Reworking a nanobody against a mixed greasy and polar face of a bacterial RNA-binding protein

The target is a bacterial RNA-binding protein, or possibly one domain of it. The chemical problem is that the chosen site does not have a single character. Small and greasy residues lie close to acidic ones, arginines sit nearby, and much of the contact area is loop, where exposed backbone matters as much as side chains. A binder has to bury greasy surface while still satisfying polar and charged groups. These binding effects were calculated; nobody has measured them, and the structures are models too.

Target sequence: MRDVPIDGEMIRLGQFLKLADLIDTGGEAKWRIGAGEVRVNGEVEDRRGRQLFPGDVVSLGDAAARVA
Starting nanobody: QVQLVESGGGLVQAGGTLKLSCAASGSIFSIVAMAWYRQAPGKQRELVASINFFGNRNYADSVKGRFTISKDNAENTLYLRMNSLKPEDTAVYYCKALVFESGDFVDYWGQGTQVTVSS

In silico complex, binder last:
């Protein structure tokens, strides 16, 4: 699992998925989150605007990244 | 392997306070997040509060302002301080550790501790 640095103290889930290369486009983020495929700290998250902070772990299928 | 042991549950009157503890042992350096869950009879288990590796905390809307999650890294113990308890907080409370090892996430759960809030 890789640490992905962010600019500042917070990033929204949809933005982080693209930043971490877990998805290619914003449209993919919306679809994947809506399908229940994305987890934050092990819990399914259905809000694209979920705020993430350093230490939070995001997973999609077998891929994962930690906000740093 | 991570082992989790909860304590501190009990019977309390509405408006009261309880502090739950969860002692973690074993492969604790692989823990990436810890959380408290609860399950009331006939309901699905729900997240109450979580704390990530860097100490950032998250709470369910139903407990914000009343419950506080914290972790003592020296004692490897997770806490849940529950203030202003209501009968709807009655549930078995579970400690969970999210572990990342060998490319996989694994959940480890404690046995649970009963919290009963009487009116």
């Amino acid at each position: 699992m890789r640490d992905v640095p962010i600019d500042g103290e917070m990033i929204r889930l949809g933005q982080f998925l693209k930043l971490a290369d877990l998805i290619d486009t914003g449209g993919e983020a919306k679809w994947r989150i809506g399908a229940g495929e994305v987890r934050v700290n092990g819990e399914v998250e259905d809000r694209r605007g979920r705020q993430l902070f350093p230490g939070d772990v995001v997973s999609l299928g077998d891929a994962a990244a930690r906000v740093a | 392997q991570v082992q989790l042991v909860e304590s501190g549950g009990g019977l309390v009157q509405a408006g009261g306070t309880l502090k739950l503890s969860c002692a973690a042992s074993g492969s604790i350096f692989s823990i990436v997040a810890m959380a408290w869950y609860r399950q009331a009879p006939g309901k699905q288990r729900e997240l109450v509060a979580s704390i990530n590796f860097f100490g950032n905390r998250n709470y369910a809307d139903s407990v914000k302002g009343r419950f506080t999650i914290s972790k003592d890294n020296a004692e490897n113990t997770l806490y849940l301080r529950m203030n202003s308890l209501k009968p709807e907080d009655t549930a078995v409370y579970y400690c969970k550790a999210l572990v990342f090892e060998s490319g996989d996430f694994v959940d480890y759960w404690g046995q649970g501790t009963q919290v009963t809030v009487s009116s």

Numbering runs sequentially along each chain shown, so the nanobody numbers do not follow an antibody scheme. On the target, the strands contribute Gly55, Asp56, Val57, Ser59, Ala64 and Arg66, and the loops contribute Met1, Asn41, Gly42, Glu43, Arg50, Phe53 and Pro54. In the starting model, binder CDR1 placed Val32 against target Val57 and Ala33 against Asn41. Framework Tyr37 hydrogen-bonded to Glu43. In CDR2, Asn52 hydrogen-bonded to Asp56 and to the backbone of Pro54, while Phe54 covered Pro54 and Gly55 and Asn56 met Phe53. In CDR3, Leu98 lay on Asn41 and Gly42, Phe100 on Met1, and Phe105 across Met1, Val57, Ser59 and Ala64.

The first candidate carried Phe53→Tyr + Leu98→Arg. It was predicted to bind far worse than the start, which remained the running best. Phe53, in CDR2, had only grazed target Gly55 and Arg66, whereas Leu98, in CDR3, had covered Asn41 and Gly42. With both edits the model gave no trustworthy placement of the binder. Swapping a greasy side chain for a charged one at 98 may have hurt, but the pair does not separate the two effects.

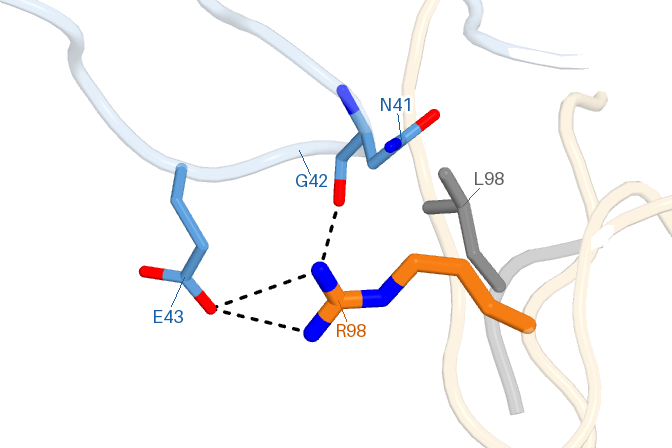
Leu98→Arg in close-up, with the old side chain gray, the new one orange, and target residues Asn41, Gly42 and Glu43 blue. Here and below, any dashes link polar atoms that lie close in one sampled model; a bond that most other predictions lack is treated as absent in the text.

Next came Phe54→Leu + Asn56→Tyr, both in CDR2. Predicted binding was stronger, and this pair became the running best. Leu54 kept the contact with target Pro54 and Gly55 that Phe54 had made. Tyr56 still met Phe53, as Asn56 had, and now reached Pro54 as well. Elsewhere, binder Phe105 lost its contact with Ser59. A plausible reason for the gain is the added aromatic surface at 56 facing a phenylalanine and a proline, though the edits were not tested apart.

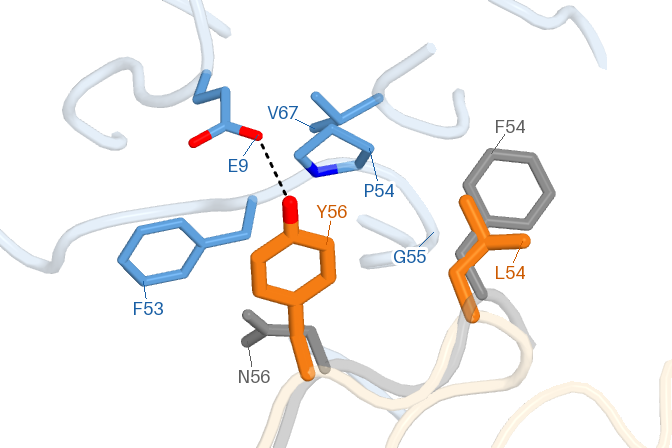
Phe54→Leu and Asn56→Tyr beside target residues Glu9, Phe53, Pro54, Gly55 and Val67.

The following candidate, Phe105→Leu + Val106→Tyr, changed neighbouring CDR3 positions. It outperformed the running best in silico and replaced it. Phe105 had touched target Met1, Val57 and Ala64; Leu105 kept only Val57. Position 106 had no lasting target contact before or after. The contacts therefore do not explain the improvement, since the better-ranked design has fewer of them here.

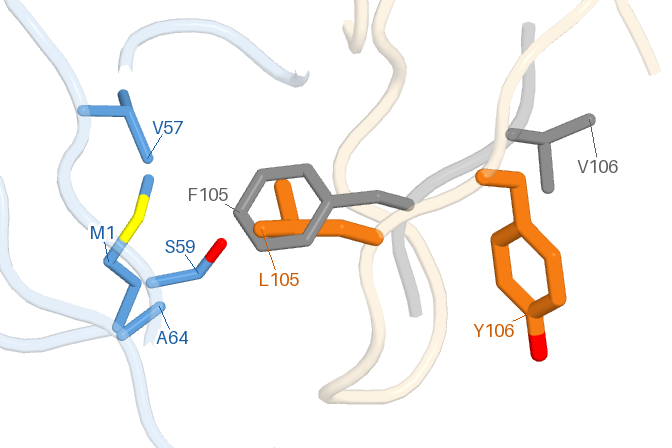
Phe105→Leu and Val106→Tyr near target residues Met1, Val57, Ser59 and Ala64.

Asn52→Asp + Leu54→Gly returned to CDR2. This candidate was predicted to bind far worse, and the running best stood. Asn52 had hydrogen-bonded to target Asp56 and to the backbone of Pro54 while resting on Gly55; Leu54 had covered Pro54 and Gly55. Neither new side chain could be placed reliably. An aspartate at 52 would bring a negative charge towards the acidic Asp56, a likely source of trouble, but glycine at 54 also removed a greasy contact.

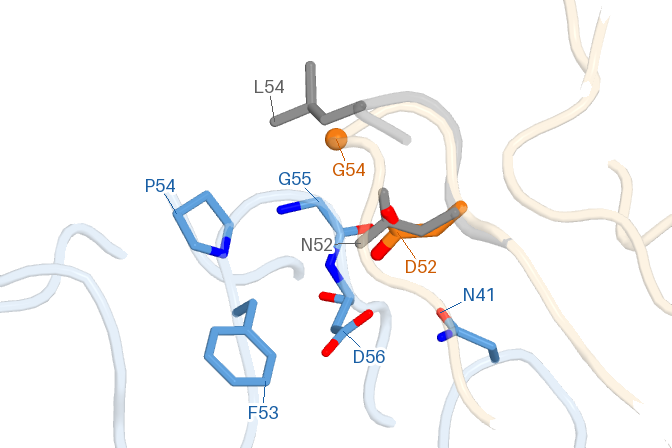
Asn52→Asp and Leu54→Gly, laid onto the earlier design's pose, with target residues Asn41, Phe53, Pro54, Gly55 and Asp56.

Ala35→Arg + Phe100→His combined a CDR1 edit with a CDR3 edit. In silico it underperformed the running best by a wide margin and was dropped. Ala35 had made no lasting target contact, while Phe100 had rested on target Met1. The modelled complex lost its dependable pose. Histidine is more polar than phenylalanine and so probably a poorer partner for methionine, but the large, charged arginine could equally be to blame.

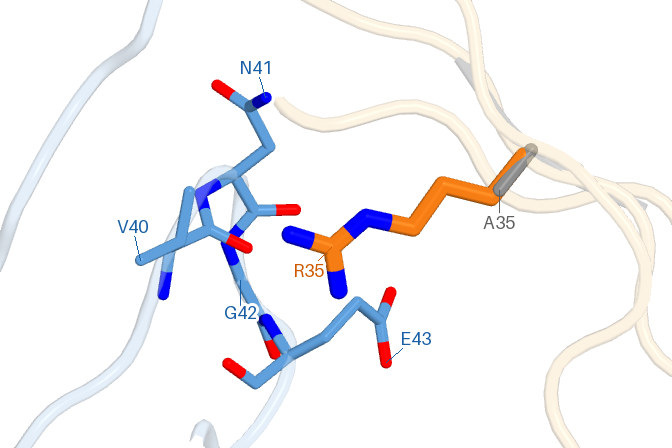
Ala35→Arg, laid onto the earlier design's pose, near target residues Val40, Asn41, Gly42 and Glu43.

Then came Tyr56→Phe + Leu98→Gly. Predicted binding was much weaker, so the running best did not change. Tyr56 had lain against target Phe53 and Pro54, and Leu98 against Asn41 and Gly42; afterwards neither contact could be modelled with any assurance. Phenylalanine keeps the aromatic ring and loses only the hydroxyl, whereas glycine removes the whole side chain at 98. The second looks like the more drastic change, but that is an inference from chemistry, not a separate test.

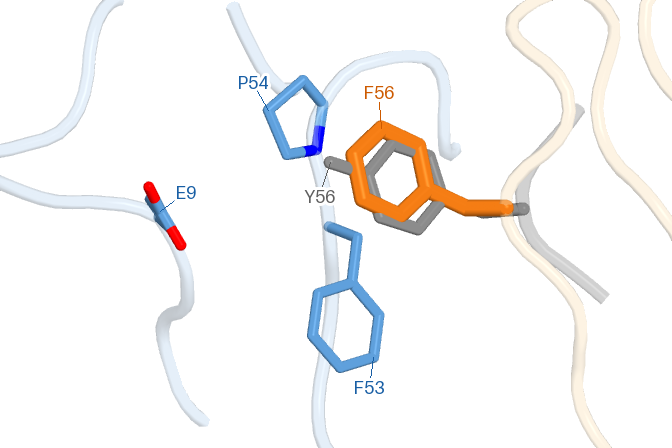
Tyr56→Phe beside target residues Glu9, Phe53 and Pro54.

Asn52→His + Phe53→Leu altered adjacent CDR2 residues. The candidate was predicted to bind far worse than the running best, which was kept. Asn52 still held its hydrogen bonds to target Asp56 and the Pro54 backbone, and Phe53 by now lay on Gly55 and Arg66. With both changed, no reliable arrangement emerged. Histidine is bulkier than asparagine and may not fit the same polar pocket of contacts, though Phe53→Leu shares the uncertainty.

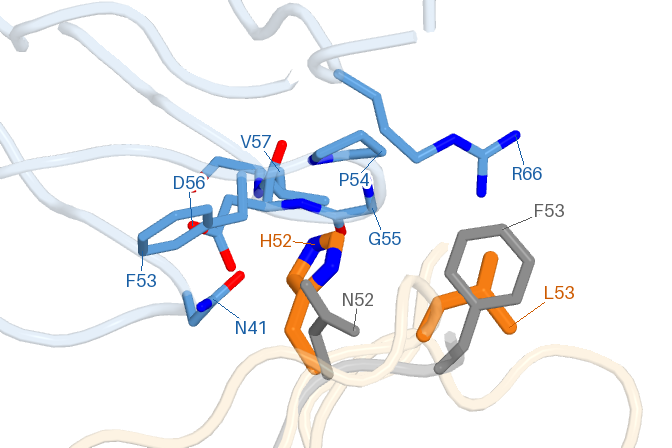
Asn52→His and Phe53→Leu, laid onto the earlier design's pose, among target residues Asn41, Phe53, Pro54, Gly55, Asp56, Val57 and Arg66.

Arg57→Pro + Phe100→Trp paired a CDR2 edit with one in CDR3. It was predicted to bind better, and both edits were carried forward. Position 57 had no lasting target contact with either residue. At 100, tryptophan rested on target Met1 just as phenylalanine had. Tryptophan's larger aromatic surface may help against methionine, but the listed contacts are the same, and the proline may have contributed.

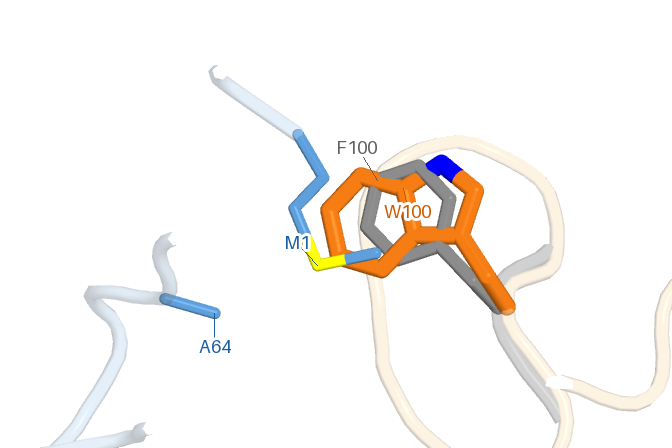
Phe100→Trp near target residues Met1 and Ala64.

Val32→Ala + Leu98→Arg was next, in CDR1 and CDR3. Predicted binding fell sharply, leaving the running best in place. Val32 had sat against target Val57, and Leu98 against Asn41 and Gly42. The model again could not settle on a pose. Both edits cut greasy surface, and Leu98→Arg also added charge; it had now appeared in two heavily losing pairs, with a different partner each time.

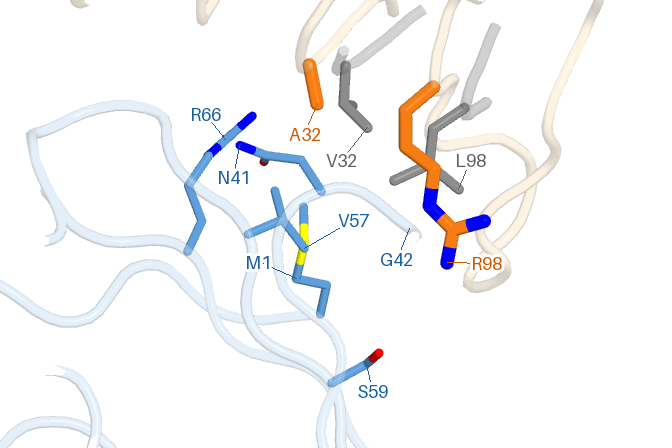
Val32→Ala and Leu98→Arg with target residues Met1, Asn41, Gly42, Val57, Ser59 and Arg66.

Asn52→Lys + Lys96→Asn followed. This candidate was predicted to bind much worse and was not kept. Asn52 had its usual hydrogen bonds to target Asp56 and the Pro54 backbone. Lys96, in CDR3, had hydrogen-bonded to the backbone of Gly42 and formed a salt bridge with Glu43. No trustworthy pose remained. Asparagine at 96 cannot replace lysine's positive charge opposite Glu43, a reasonable partial explanation, while the long lysine at 52 may have added its own cost.

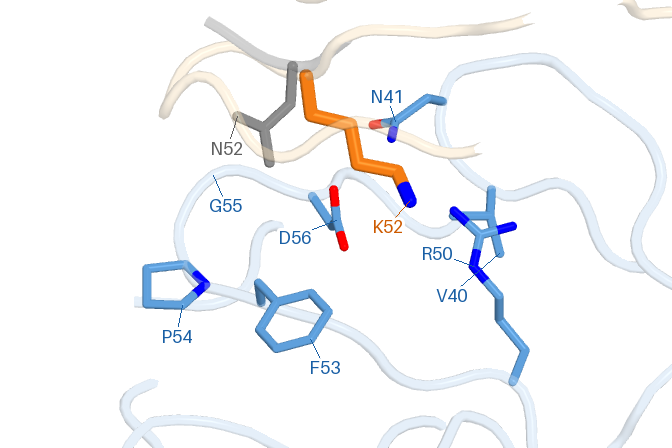
Asn52→Lys, laid onto the earlier design's pose, with target residues Val40, Asn41, Arg50, Phe53, Pro54, Gly55 and Asp56.

Leu98→Thr + Trp100→Val changed two CDR3 positions. The candidate fell far behind the running best in silico, so neither edit was adopted. Here the pose survived. Thr98 still touched target Asn41 and gained a hydrogen bond to its backbone, but lost Gly42; Val100 still rested on Met1. Both replacements offer less greasy surface, which may outweigh the new hydrogen bond, though the pair cannot show which edit cost more.

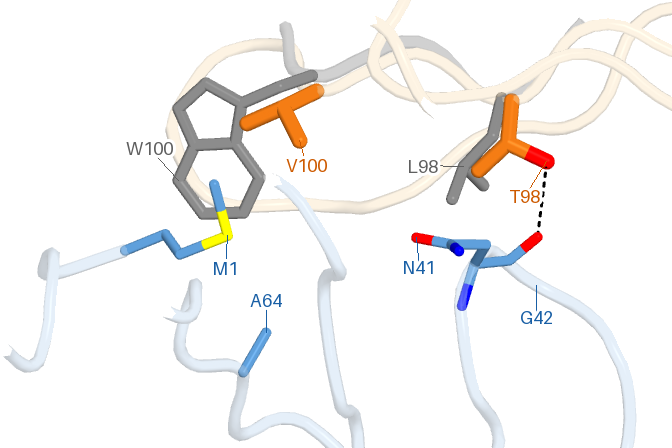
Leu98→Thr and Trp100→Val near target residues Met1, Asn41, Gly42 and Ala64.

Leu105→Val was tested alone. It was predicted to bind far worse, and Leu105 stayed. Leucine had rested on target Val57; valine made no lasting target contact. Because nothing else changed, the predicted loss belongs to this edit. Valine's shorter side chain probably fails to reach its greasy partner.

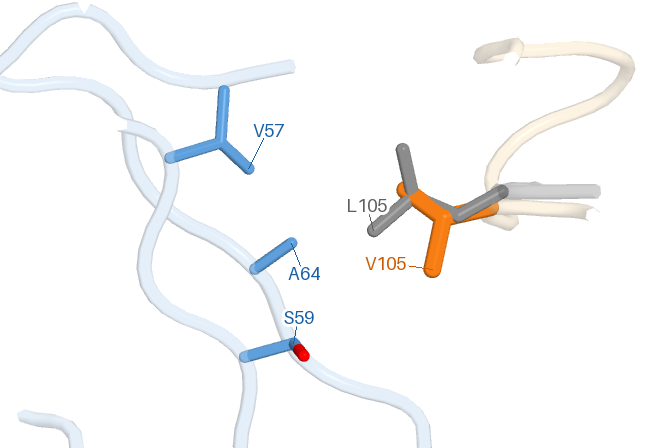
Leu105→Val beside target residues Val57, Ser59 and Ala64.

Leu54→Val + Tyr56→Trp again touched CDR2. Predicted binding was weaker, though the drop was not among the largest, and the running best held. Val54 still covered target Pro54 and Gly55, and Trp56 still lay on Phe53 and Pro54. With the same contacts before and after, the contact list gives no reason for the decline, nor does it say which edit was responsible.

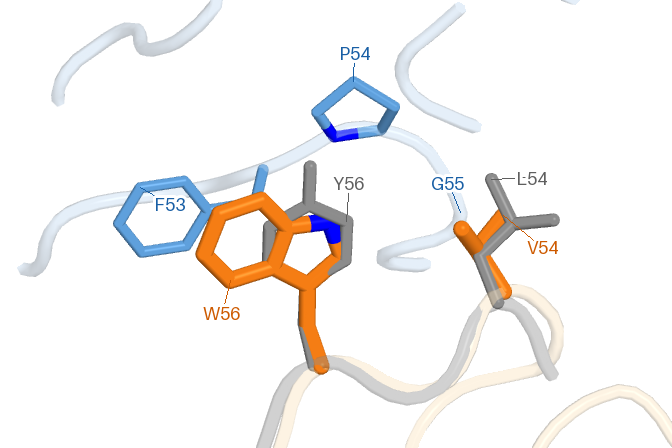
Leu54→Val and Tyr56→Trp with target residues Phe53, Pro54 and Gly55.

Phe53→Tyr now appeared by itself. Its predicted binding was essentially level with the running best, which was left as it was. Tyrosine met target Gly55 and Arg66 as phenylalanine had, so an added hydroxyl seems to matter little here. This also makes Leu98→Arg the likelier cause of the first candidate's heavy loss, although the surrounding design had since changed.

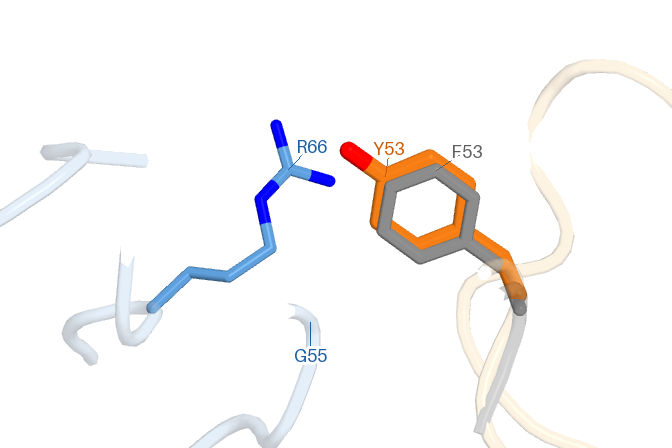
Phe53→Tyr near target residues Gly55 and Arg66.

Asn58→Ile + Leu98→Glu joined the far end of CDR2 to CDR3. It was predicted to bind far worse, and the running best was retained. Asn58 had rested against target Arg50, and Leu98 against Asn41 and Gly42; neither replacement had a dependable position. Glutamate puts a negative charge where a greasy side chain had been, close to the acidic Glu43, which may be unfavourable. The isoleucine's share is unknown.

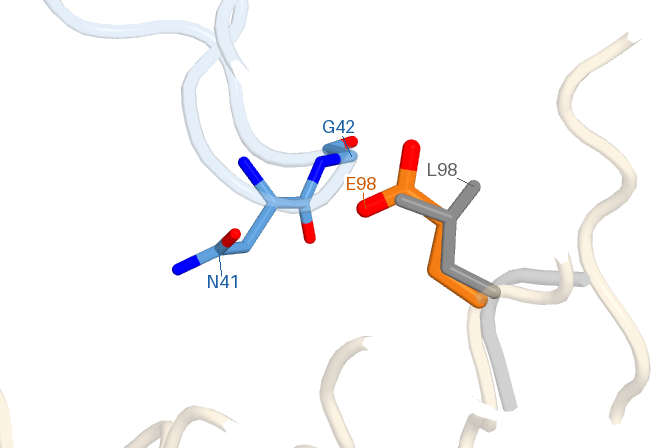
Leu98→Glu beside target residues Asn41 and Gly42.

Asn58→Trp was a single edit. In silico it matched the running best closely, and asparagine was kept. Both side chains lay against target Arg50. The position evidently tolerates a large change in size in the model, with no predicted benefit from the extra aromatic surface.

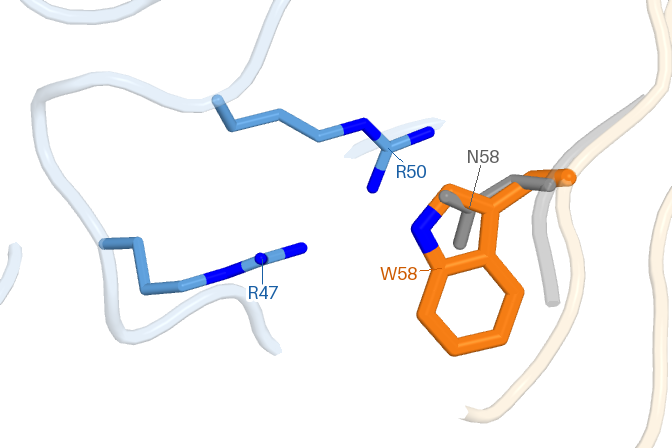
Asn58→Trp near target residues Arg47 and Arg50.

Phe53→Ala, also alone, came next. It was predicted to bind better and became the running best. Phenylalanine had touched target Gly55 and Arg66; alanine made no lasting contact with the target. The gain therefore came with a loss of contact, and the contacts do not explain it. Perhaps a large greasy side chain was simply not well used beside a charged arginine.

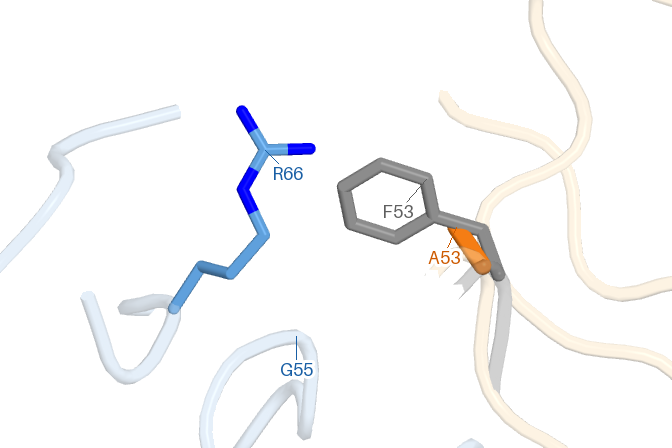
Phe53→Ala beside target residues Gly55 and Arg66.

Lys96→Asn was then tried without a partner. Predicted binding was far weaker, and lysine stayed. In this running best, Lys96 made only marginal contact with target Asn41 and Gly42; asparagine made none that lasted, and binder Tyr37 lost its contact against Glu43. The loss of a positive charge near acidic Glu43 is a plausible cause. Being a single edit, this ties a large predicted penalty to position 96 itself.

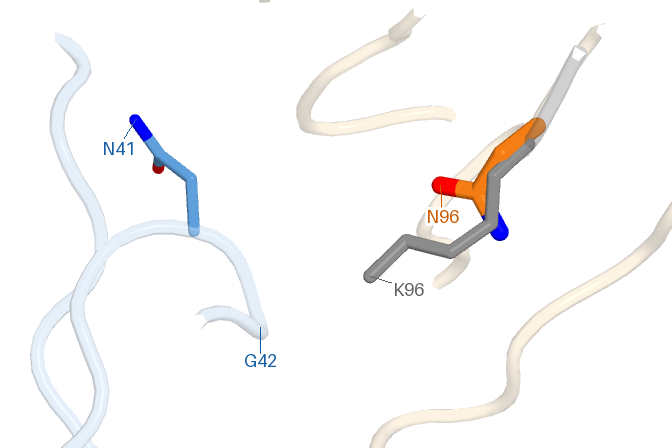
Lys96→Asn near target residues Asn41 and Gly42.

Ala33→His + Asn52→Thr combined CDR1 and CDR2. The candidate was predicted to bind far worse and was not carried forward. Ala33 had sat on target Asn41, and Asn52 had kept its hydrogen bonds to Asp56 and the Pro54 backbone. No reliable pose was left. Histidine is much larger than alanine and could crowd the contact with Asn41, but the change at 52 may have done as much harm.

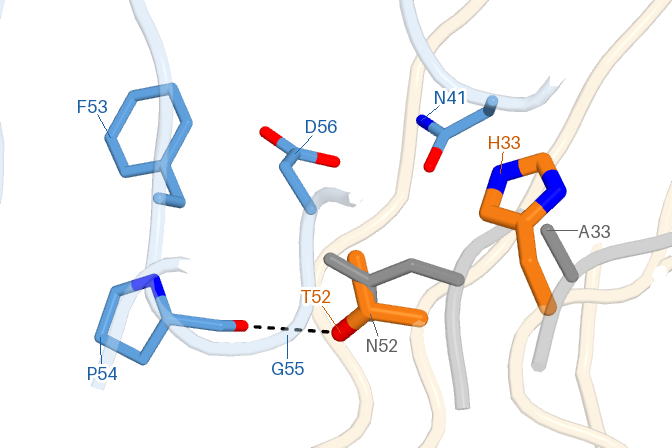
Ala33→His and Asn52→Thr with target residues Asn41, Phe53, Pro54, Gly55 and Asp56.

The overall best was therefore the design carrying Phe53→Ala, Phe54→Leu, Asn56→Tyr, Arg57→Pro, Phe100→Trp, Phe105→Leu and Val106→Tyr. It is predicted to bind far better than the start, with a well-defined modelled interface.

Best design: QVQLVESGGGLVQAGGTLKLSCAASGSIFSIVAMAWYRQAPGKQRELVASINALGYPNYADSVKGRFTISKDNAENTLYLRMNSLKPEDTAVYYCKALVWESGDLYDYWGQGTQVTVSS

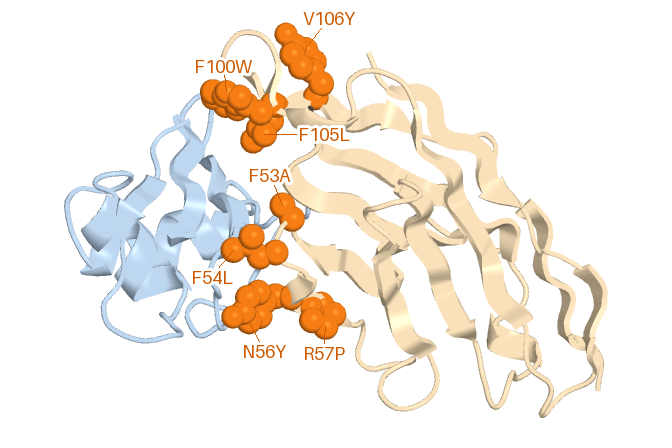
The whole modelled complex, target pale blue and binder pale orange, with side chains that differ from the start shown as orange spheres.

For this target, the predictions favor a binder that keeps a few exact contacts and trims elsewhere. The clearest evidence comes from single edits. Position 105 wants leucine against target Val57, since valine was too little. Position 96 wants lysine, whose positive charge suits the neighbourhood of Glu43. Position 53 does best with small alanine, while phenylalanine and tyrosine are interchangeable there. Position 58 accepts asparagine or tryptophan equally.

Other lessons rest on edits made together and deserve more doubt. Position 98 appears to want a greasy, leucine-sized side chain over Asn41 and Gly42: arginine, glycine, threonine and glutamate all sat in heavily losing pairs. Position 52 appears to want asparagine, with its hydrogen bonds to Asp56 and the Pro54 backbone; aspartate, histidine, lysine and threonine all fared badly in company. Leucine at 54 and tyrosine at 56 suit the Pro54 and Phe53 surface, and tryptophan at 100 suits Met1. Small, greasy Val32 and Ala33 are best left alone, as is Tyr37 beside Glu43, which was never edited.

What to avoid, then, is charge or lost bulk at 98, any casual replacement of Asn52 or Lys96, and shortening Leu105. Nor should contacts simply be counted: two improvements came with fewer of them, and one decline came with none lost.